# Designing a minibinder against NrdH-redoxin

The target is NrdH-redoxin from Micrococcales.

Target sequence: MWSGRRGRHTSWARAQELLGSGHAVVLWKPGCFYCERLMLQIGKDARVTWVNVWRDDAAQTRVRALNGGDELTPTVLIGEEALRNPSARELRNRLGSAEPGRAERPAQS

Starting binder: QSLKELIRKQLEIMKELYYLAVKKGNRELAEFIEEFLEEAAEEWEYGNVRFTEEELEAFKDFVALVIEELQ

Backbone model:
């Protein structure tokens, strides 16, 4: 059984727990063709989680706060950065450079 | 042709691709397309939807990627 949308889809609350160590969270909305295209291209990547800002008030607040009040989608959170309307290639490159395995980041305190 | 009519043509193509995905047994893609079409129709009817030429190109790319997955 599948959800009708490619990839892992969660609430903002759960998605926040996945941020760090090479995971990305995509804030998106239905009917945004940039989001739809990106989801087809990279939605099967296990390092990427999708949060529908029209079904999650906290996500909607967050995407607007990141973009000067504008509901700009897709907005991709990875590490402490926000990427605005990245291509699949740009997102893959960022995920690859953030991938662990060989280097560890210091613990935040 | 108007930008709105060009977008409508892409939606019609997606409807045909939905049926093709079903016929080919590609359930994951068929469900993706079905959900997109349901949500897009809702956006068209109930949202204040305005499209740019950039959005048309993104939609055409999206359609092309679906076609590729059905090959």

Every structure and binding outcome here is computed, with none measured by experiment.

## Around target F33, R5 and R37

Q: How does F36→Y + E55→Q compare with the starting binder?

A: It comes out far behind in the prediction. On binder helix 2, Y36 keeps target F33 and E36 and adds R5. On helix 3, Q55 trades packing on target Y34 for F33, hydrogen-bonding to its backbone. Binder F51 and D61 lose packing, and neither mutation can be singled out.

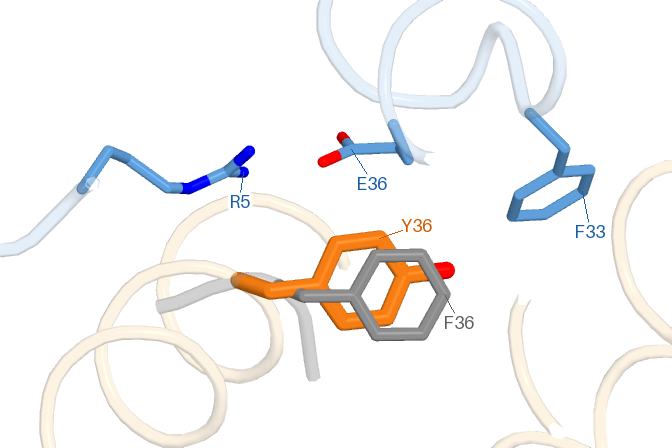
F36→Y beside target R5, F33 and E36, with the old side chain gray, the new one orange and target residues blue. Here and below, any dashes link polar atoms that lie close in one sampled model; a bond that most other predictions lack is treated as absent in the text.

Q: What about R27→D + E28→G + D61→A + F62→Y?

A: Predicted affinity decreases sharply, and no reliable pose emerges. The mutations remove the acids that form salt bridges with target R6 and R37, and add a hydroxyl to binder F62, which lies against target E36, R37 and L40.

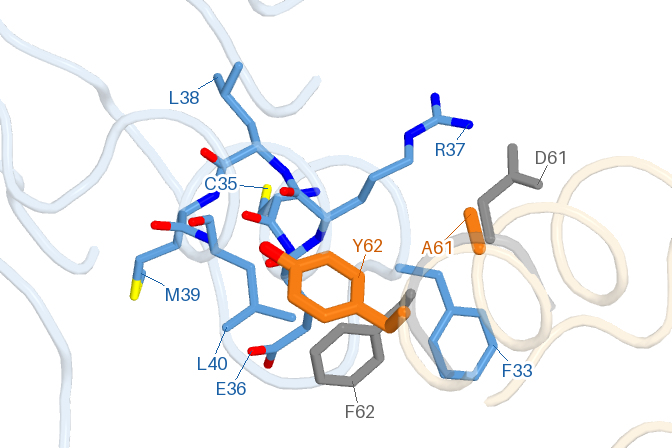
F62→Y + D61→A, overlaid on the earlier pose, near target E36, R37 and L40.

Q: What does F51→Y do in the binder's loop?

A: This mutant is a better predicted binder and becomes the running best. The phenylalanine packs against target F33, while the tyrosine has no lasting contact, and binder E39 loses its salt bridge to target R55. The contacts do not explain the gain.

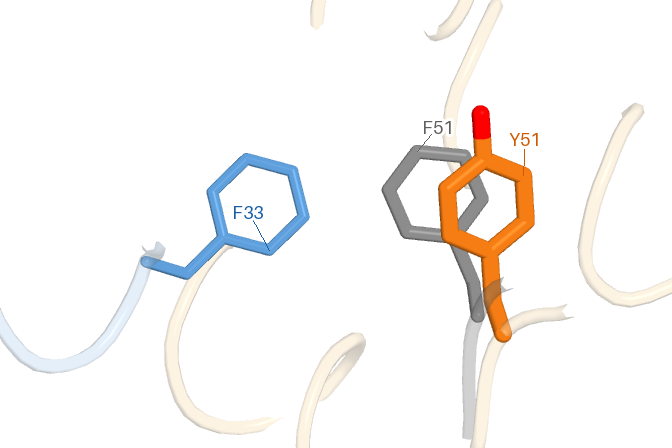
F51→Y beside target F33.

Q: How does E35→D + E39→H + A41→G + E54→D fare?

A: It comes out ahead in the prediction, and all four mutations carry forward. On binder helix 2, D35 gains a salt bridge to target R5, while H39 gives one up but stays against P30. Binder G41 makes no steady contact, and D54 on helix 3 adds a hydrogen bond to target Y34. The shorter acids may place their charges better, though the credit cannot be divided.

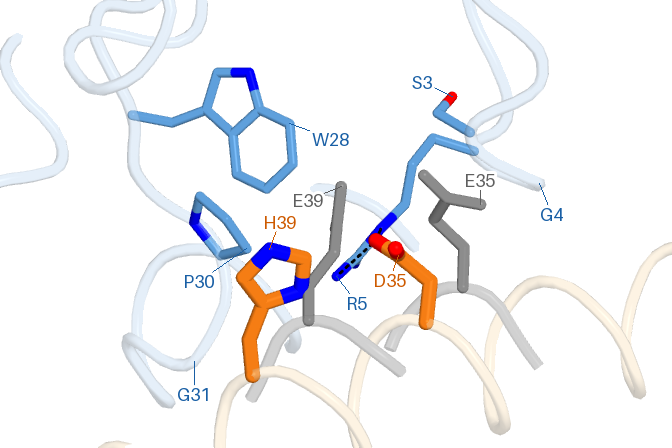
E35→D + E39→H near target R5 and P30.

## Across binder helices 2 and 3

Q: What happens with E31→P + F32→D + E55→R + E57→I?

A: The mutant is predicted to bind far more weakly and has no dependable pose. In the running best, F32 lies against target R5, M39 and L40. Putting a charge on that largely greasy patch is probably costly, and proline may also disrupt binder helix 2.

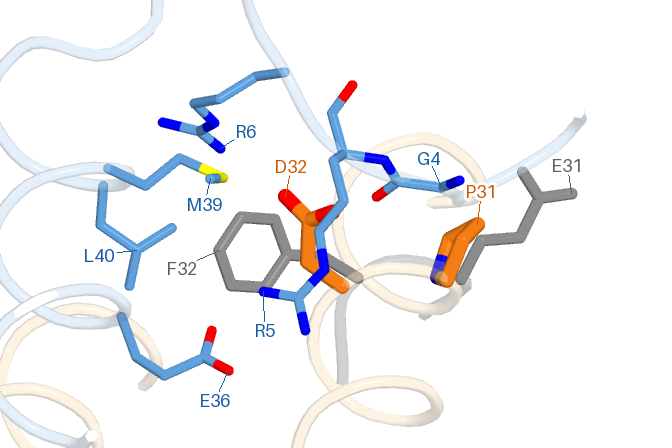
F32→D + E31→P, overlaid on the earlier pose, near target G4, R5, M39 and L40.

Q: And L29→I + E43→L, both on helix 2?

A: Predicted affinity is essentially unchanged, so the running best stays. Binder position 29 only grazes target R6 and L40 either way, and position 43 loses a faint touch on target W54. Both seem peripheral.

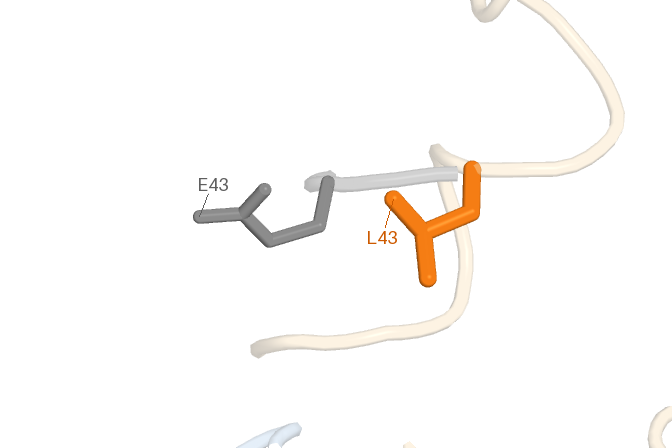
E43→L, with the old binder overlaid on the new pose and no target residue near enough to draw.

Q: Where does I7→V + F36→M + E57→M + F59→Y land?

A: It comes out behind in the prediction. V7, on binder helix 1, falls away from target F33. M36 keeps target F33 and E36 but loses G31, Y59 still meets target F33, and M57 stays off the interface. Poorer packing around target F33 is a plausible cause.

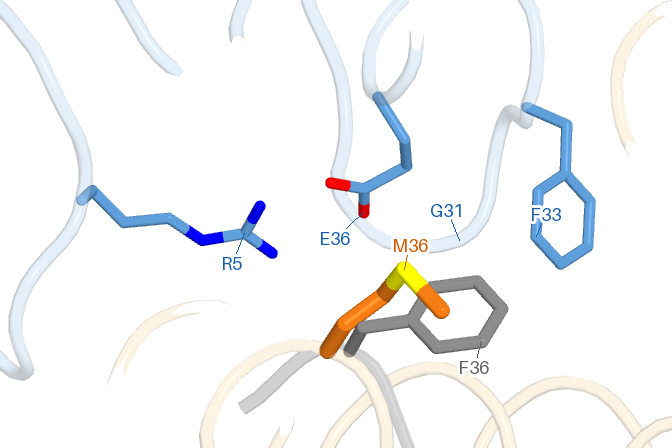
F36→M beside target G31, F33 and E36.

Q: What follows from F59→M + F62→R on helix 3?

A: This is a much poorer predicted binder, without a trustworthy pose. It gives up the ring against target F33 and the ring against target E36, R37 and L40. The new arginine may also be repelled by target R37.

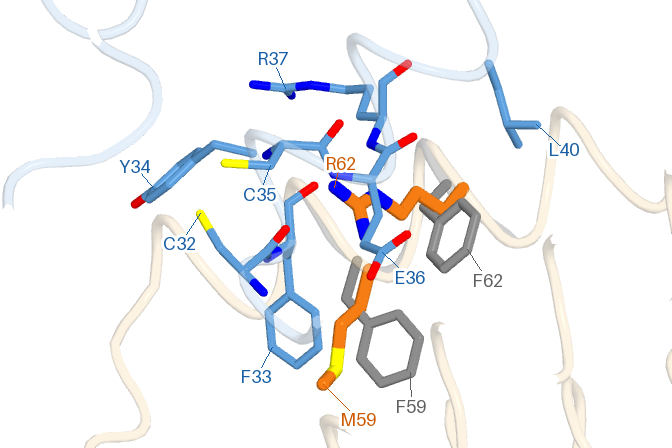
F62→R + F59→M, overlaid on the earlier pose, near target F33, E36, R37 and L40.

Q: How does L29→F + F32→Y + A40→V + F59→M compare?

A: Predicted affinity decreases steeply. Binder F29 packs on target L40, V40 brushes target G31 and F33, and M59 keeps target F33. Binder Y32 hydrogen-bonds to target E36 but loses M39 and the backbone hydrogen bond to G4. Its hydroxyl may seat the ring less well.

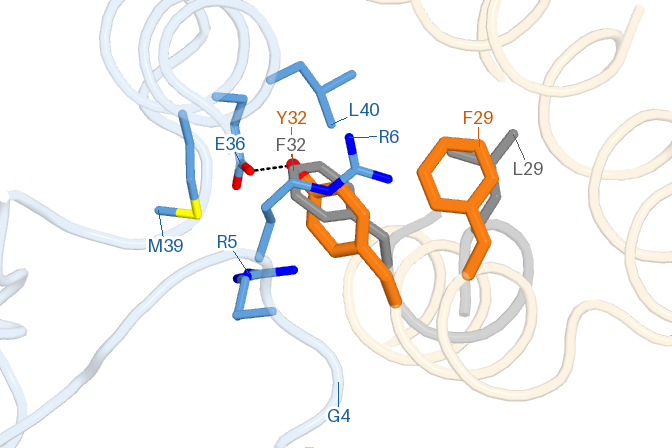
F32→Y + L29→F near target G4, E36, M39 and L40.

Q: What is the effect of I7→V + W44→F?

A: The mutant is predicted to bind more tightly and takes over as the running best. Binder V7 only skims target F33, and position 44 has no steady contact before or after. Elsewhere, binder E28 gains packing on target W2, and binder F32 on target G4. Smaller side chains may let the helices settle differently, but neither mutation is tested alone.

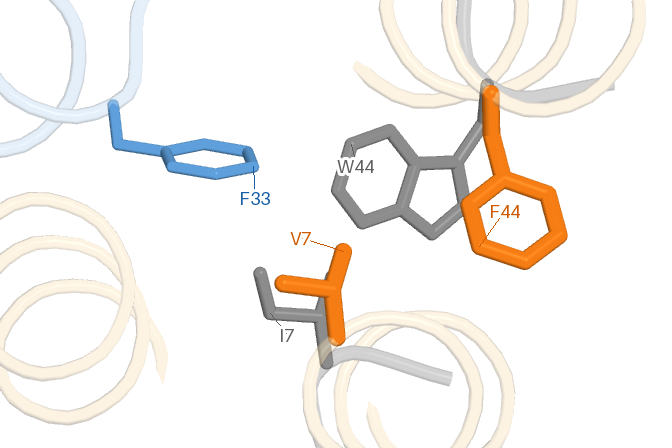
I7→V + W44→F with target F33.

Q: What about A40→L + Y51→M + F59→L + D61→L?

A: It falls far behind in the prediction, with no convincing pose. Binder Y51 and F59 both touch target F33 in the running best, so two aromatic partners disappear, along with the acid that pairs with target R37. Leucine may also crowd binder position 40.

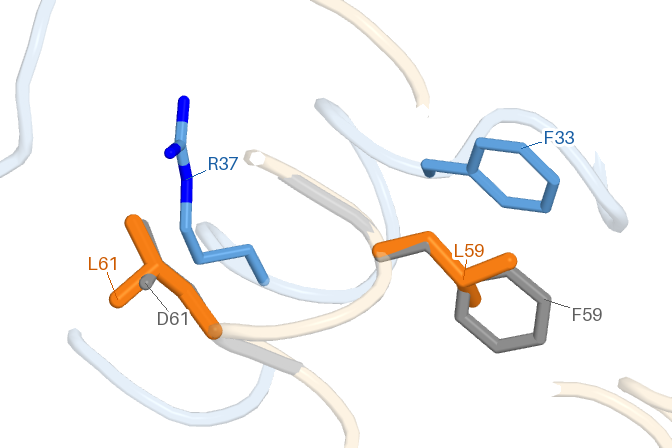
D61→L + F59→L, overlaid on the earlier pose, beside target F33 and R37.

## Around target L40 and the N-terminal loop

Q: How does E28→D + V66→L do?

A: It is predicted to bind much more weakly. On binder helix 2, D28 swaps packing on target W2 and G4 for a salt bridge to R6. On helix 3, L66 sits more firmly on target L40. However, binder F32, F36 and H39 lose target G4, G31 and W54 respectively, suggesting that helix 2 fits less well.

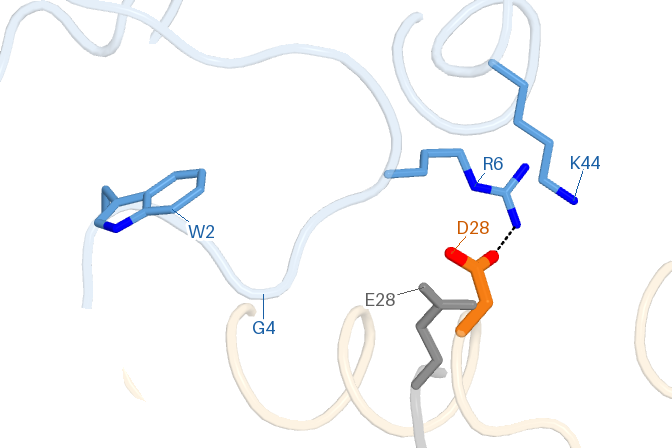
E28→D near target W2, G4 and R6.

Q: What does L65→A do by itself?

A: Predicted affinity decreases greatly. Binder L65, on helix 3, covers target R37, L40 and Q41, whereas alanine merely brushes the last two. Helix 2 also loses packing. This site appears to need leucine's hydrophobic bulk.

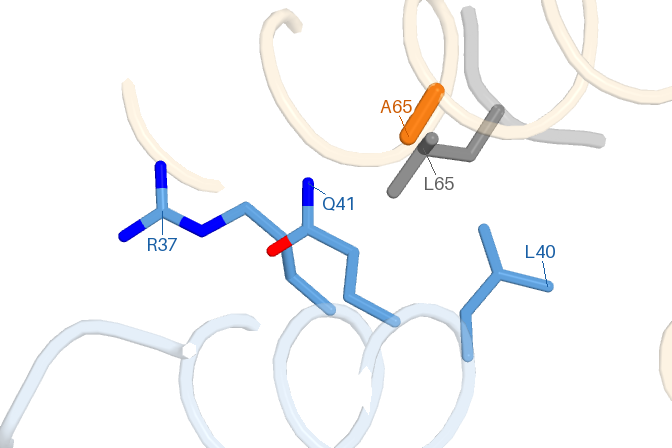
L65→A beside target R37, L40 and Q41.

Q: And V7→K + F36→T?

A: The mutant is a poorer predicted binder. K7 loses valine's light touch on target F33. T36 hydrogen-bonds to target E36 but no longer reaches G31. Tyrosine, methionine and threonine at binder position 36 all appear in mutants that trail, hinting that phenylalanine fits best, although each has companion mutations.

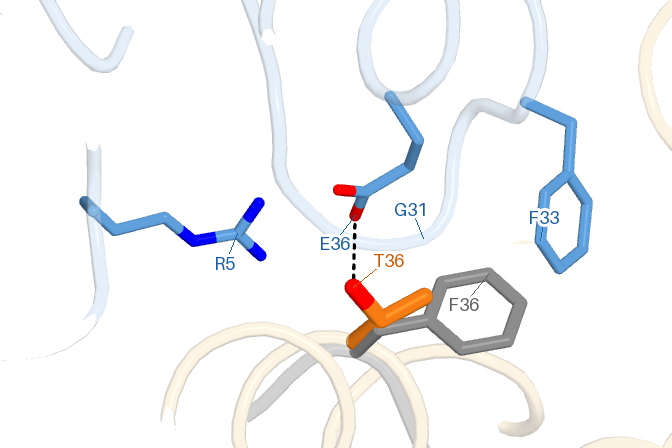
F36→T beside target G31, F33 and E36.

Q: What comes of F32→Y + G41→L + Y46→R + D54→E?

A: It comes out well behind in the prediction, and the pose shifts. Binder Y32 again hydrogen-bonds to target E36 and loses G4. Binder E54 keeps only a backbone hydrogen bond with target Y34, while L41 and R46 make no steady contact. As before, the tyrosine's new hydrogen bonding does not rescue the mutant.

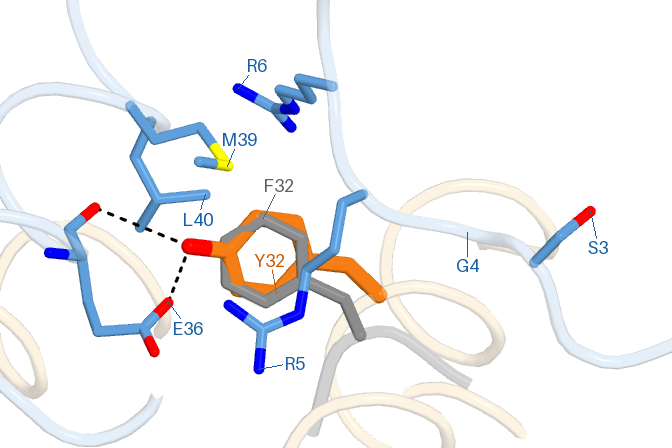
F32→Y near target G4, R5, E36, M39 and L40.

Q: How does D35→V compare?

A: It is predicted to bind more weakly. Valine still packs against target R5 but cannot form the salt bridge, and nearby binder F32 loses target G4 and R5. This single mutation suggests that the negative charge matters.

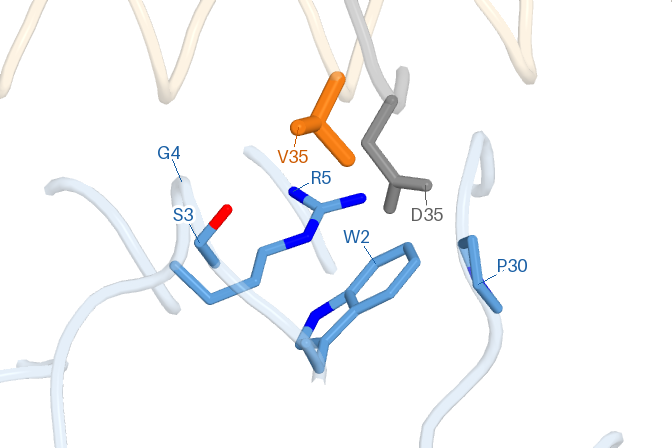
D35→V beside target G4 and R5.

## The edges of the interface and helix 3

Q: What does E34→K + K60→S do?

A: The prediction is about level, and the running best stands. Neither binder position has a steady target contact before or after, which probably explains why both tolerate a different charge.

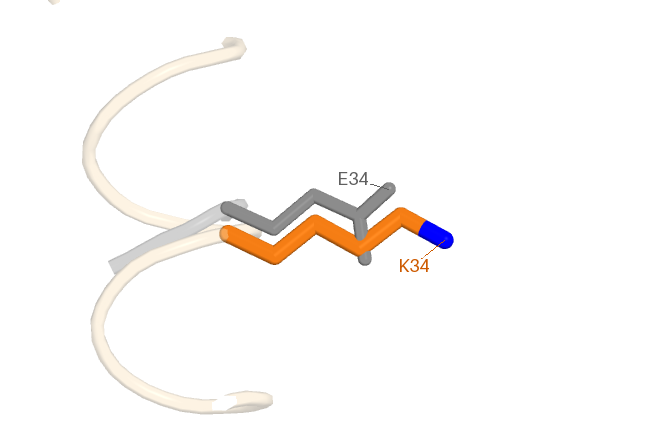
E34→K, with no target residue close enough to show.

Q: What about E28→Q?

A: Predicted affinity holds roughly steady, and the mutation is not kept. Glutamine retains target G4 but loses W2, so the charge at binder position 28 seems dispensable.

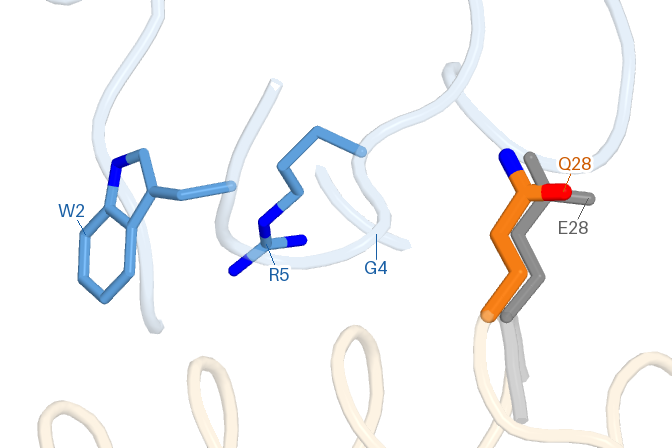
E28→Q near target W2 and G4.

Q: How does F62→S + E69→D fare?

A: It is a far poorer predicted binder and adopts a different pose. Binder S62 leaves target E36, R37 and L40 and hydrogen-bonds to the backbone of G31 and F33. Binder D69 loses the salt bridge to target R6 and just grazes F33. Losing the ring may unseat helix 3, though the shortened acid could contribute.

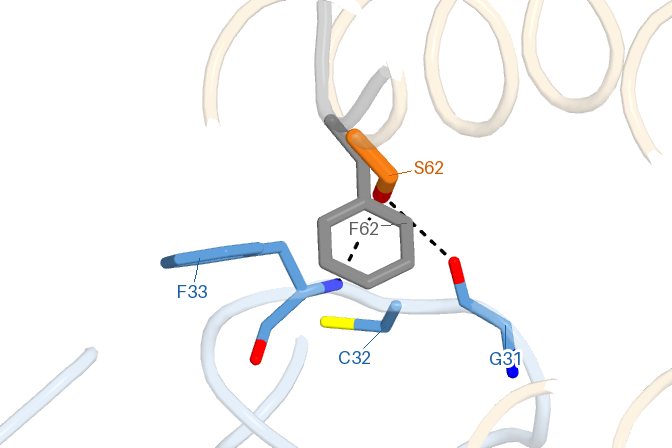
F62→S near target G31 and F33, with the old binder overlaid on the new pose.

## What this target wants

The overall best carries I7→V + E35→D + E39→H + A41→G + W44→F + F51→Y + E54→D. It comes out far ahead of the start in the prediction, with a confidently modelled interface.

Final binder: QSLKELVRKQLEIMKELYYLAVKKGNRELAEFIEDFLEHAGEEFEYGNVRYTEDELEAFKDFVALVIEELQ

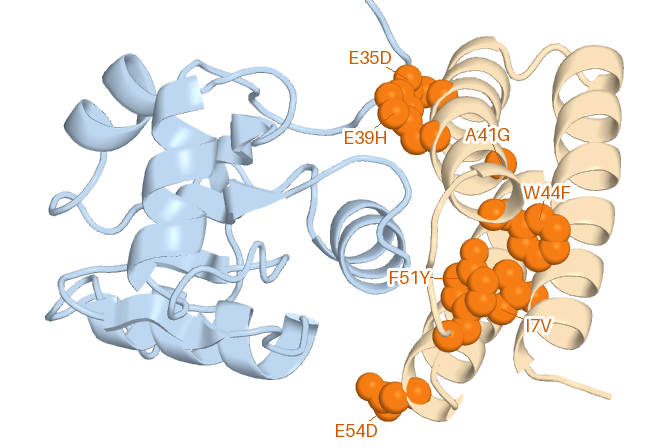
The final complex, with the target pale blue, the binder pale orange and side chains that differ from the start as orange spheres.

The predictions favor a hydrophobic center: binder F32 against target M39 and L40, binder F36 and F59 against target F33, and binder F62 and L65 against target R37 and L40. The evidence for L65 is direct, while that for the phenylalanines comes from combined mutations.

Around this center, they favor tyrosine at binder position 51 and an acid at 35 facing target R5. The best design also pairs binder D61 with target R37, binder E69 with target R6, and binder D54 with target Y34, though none is tested alone.

They argue against shrinking the central side chains, charging them or swapping their phenylalanines for tyrosine, even when a new hydrogen bond appears. Peripheral binder positions 34, 43 and 60 look more forgiving.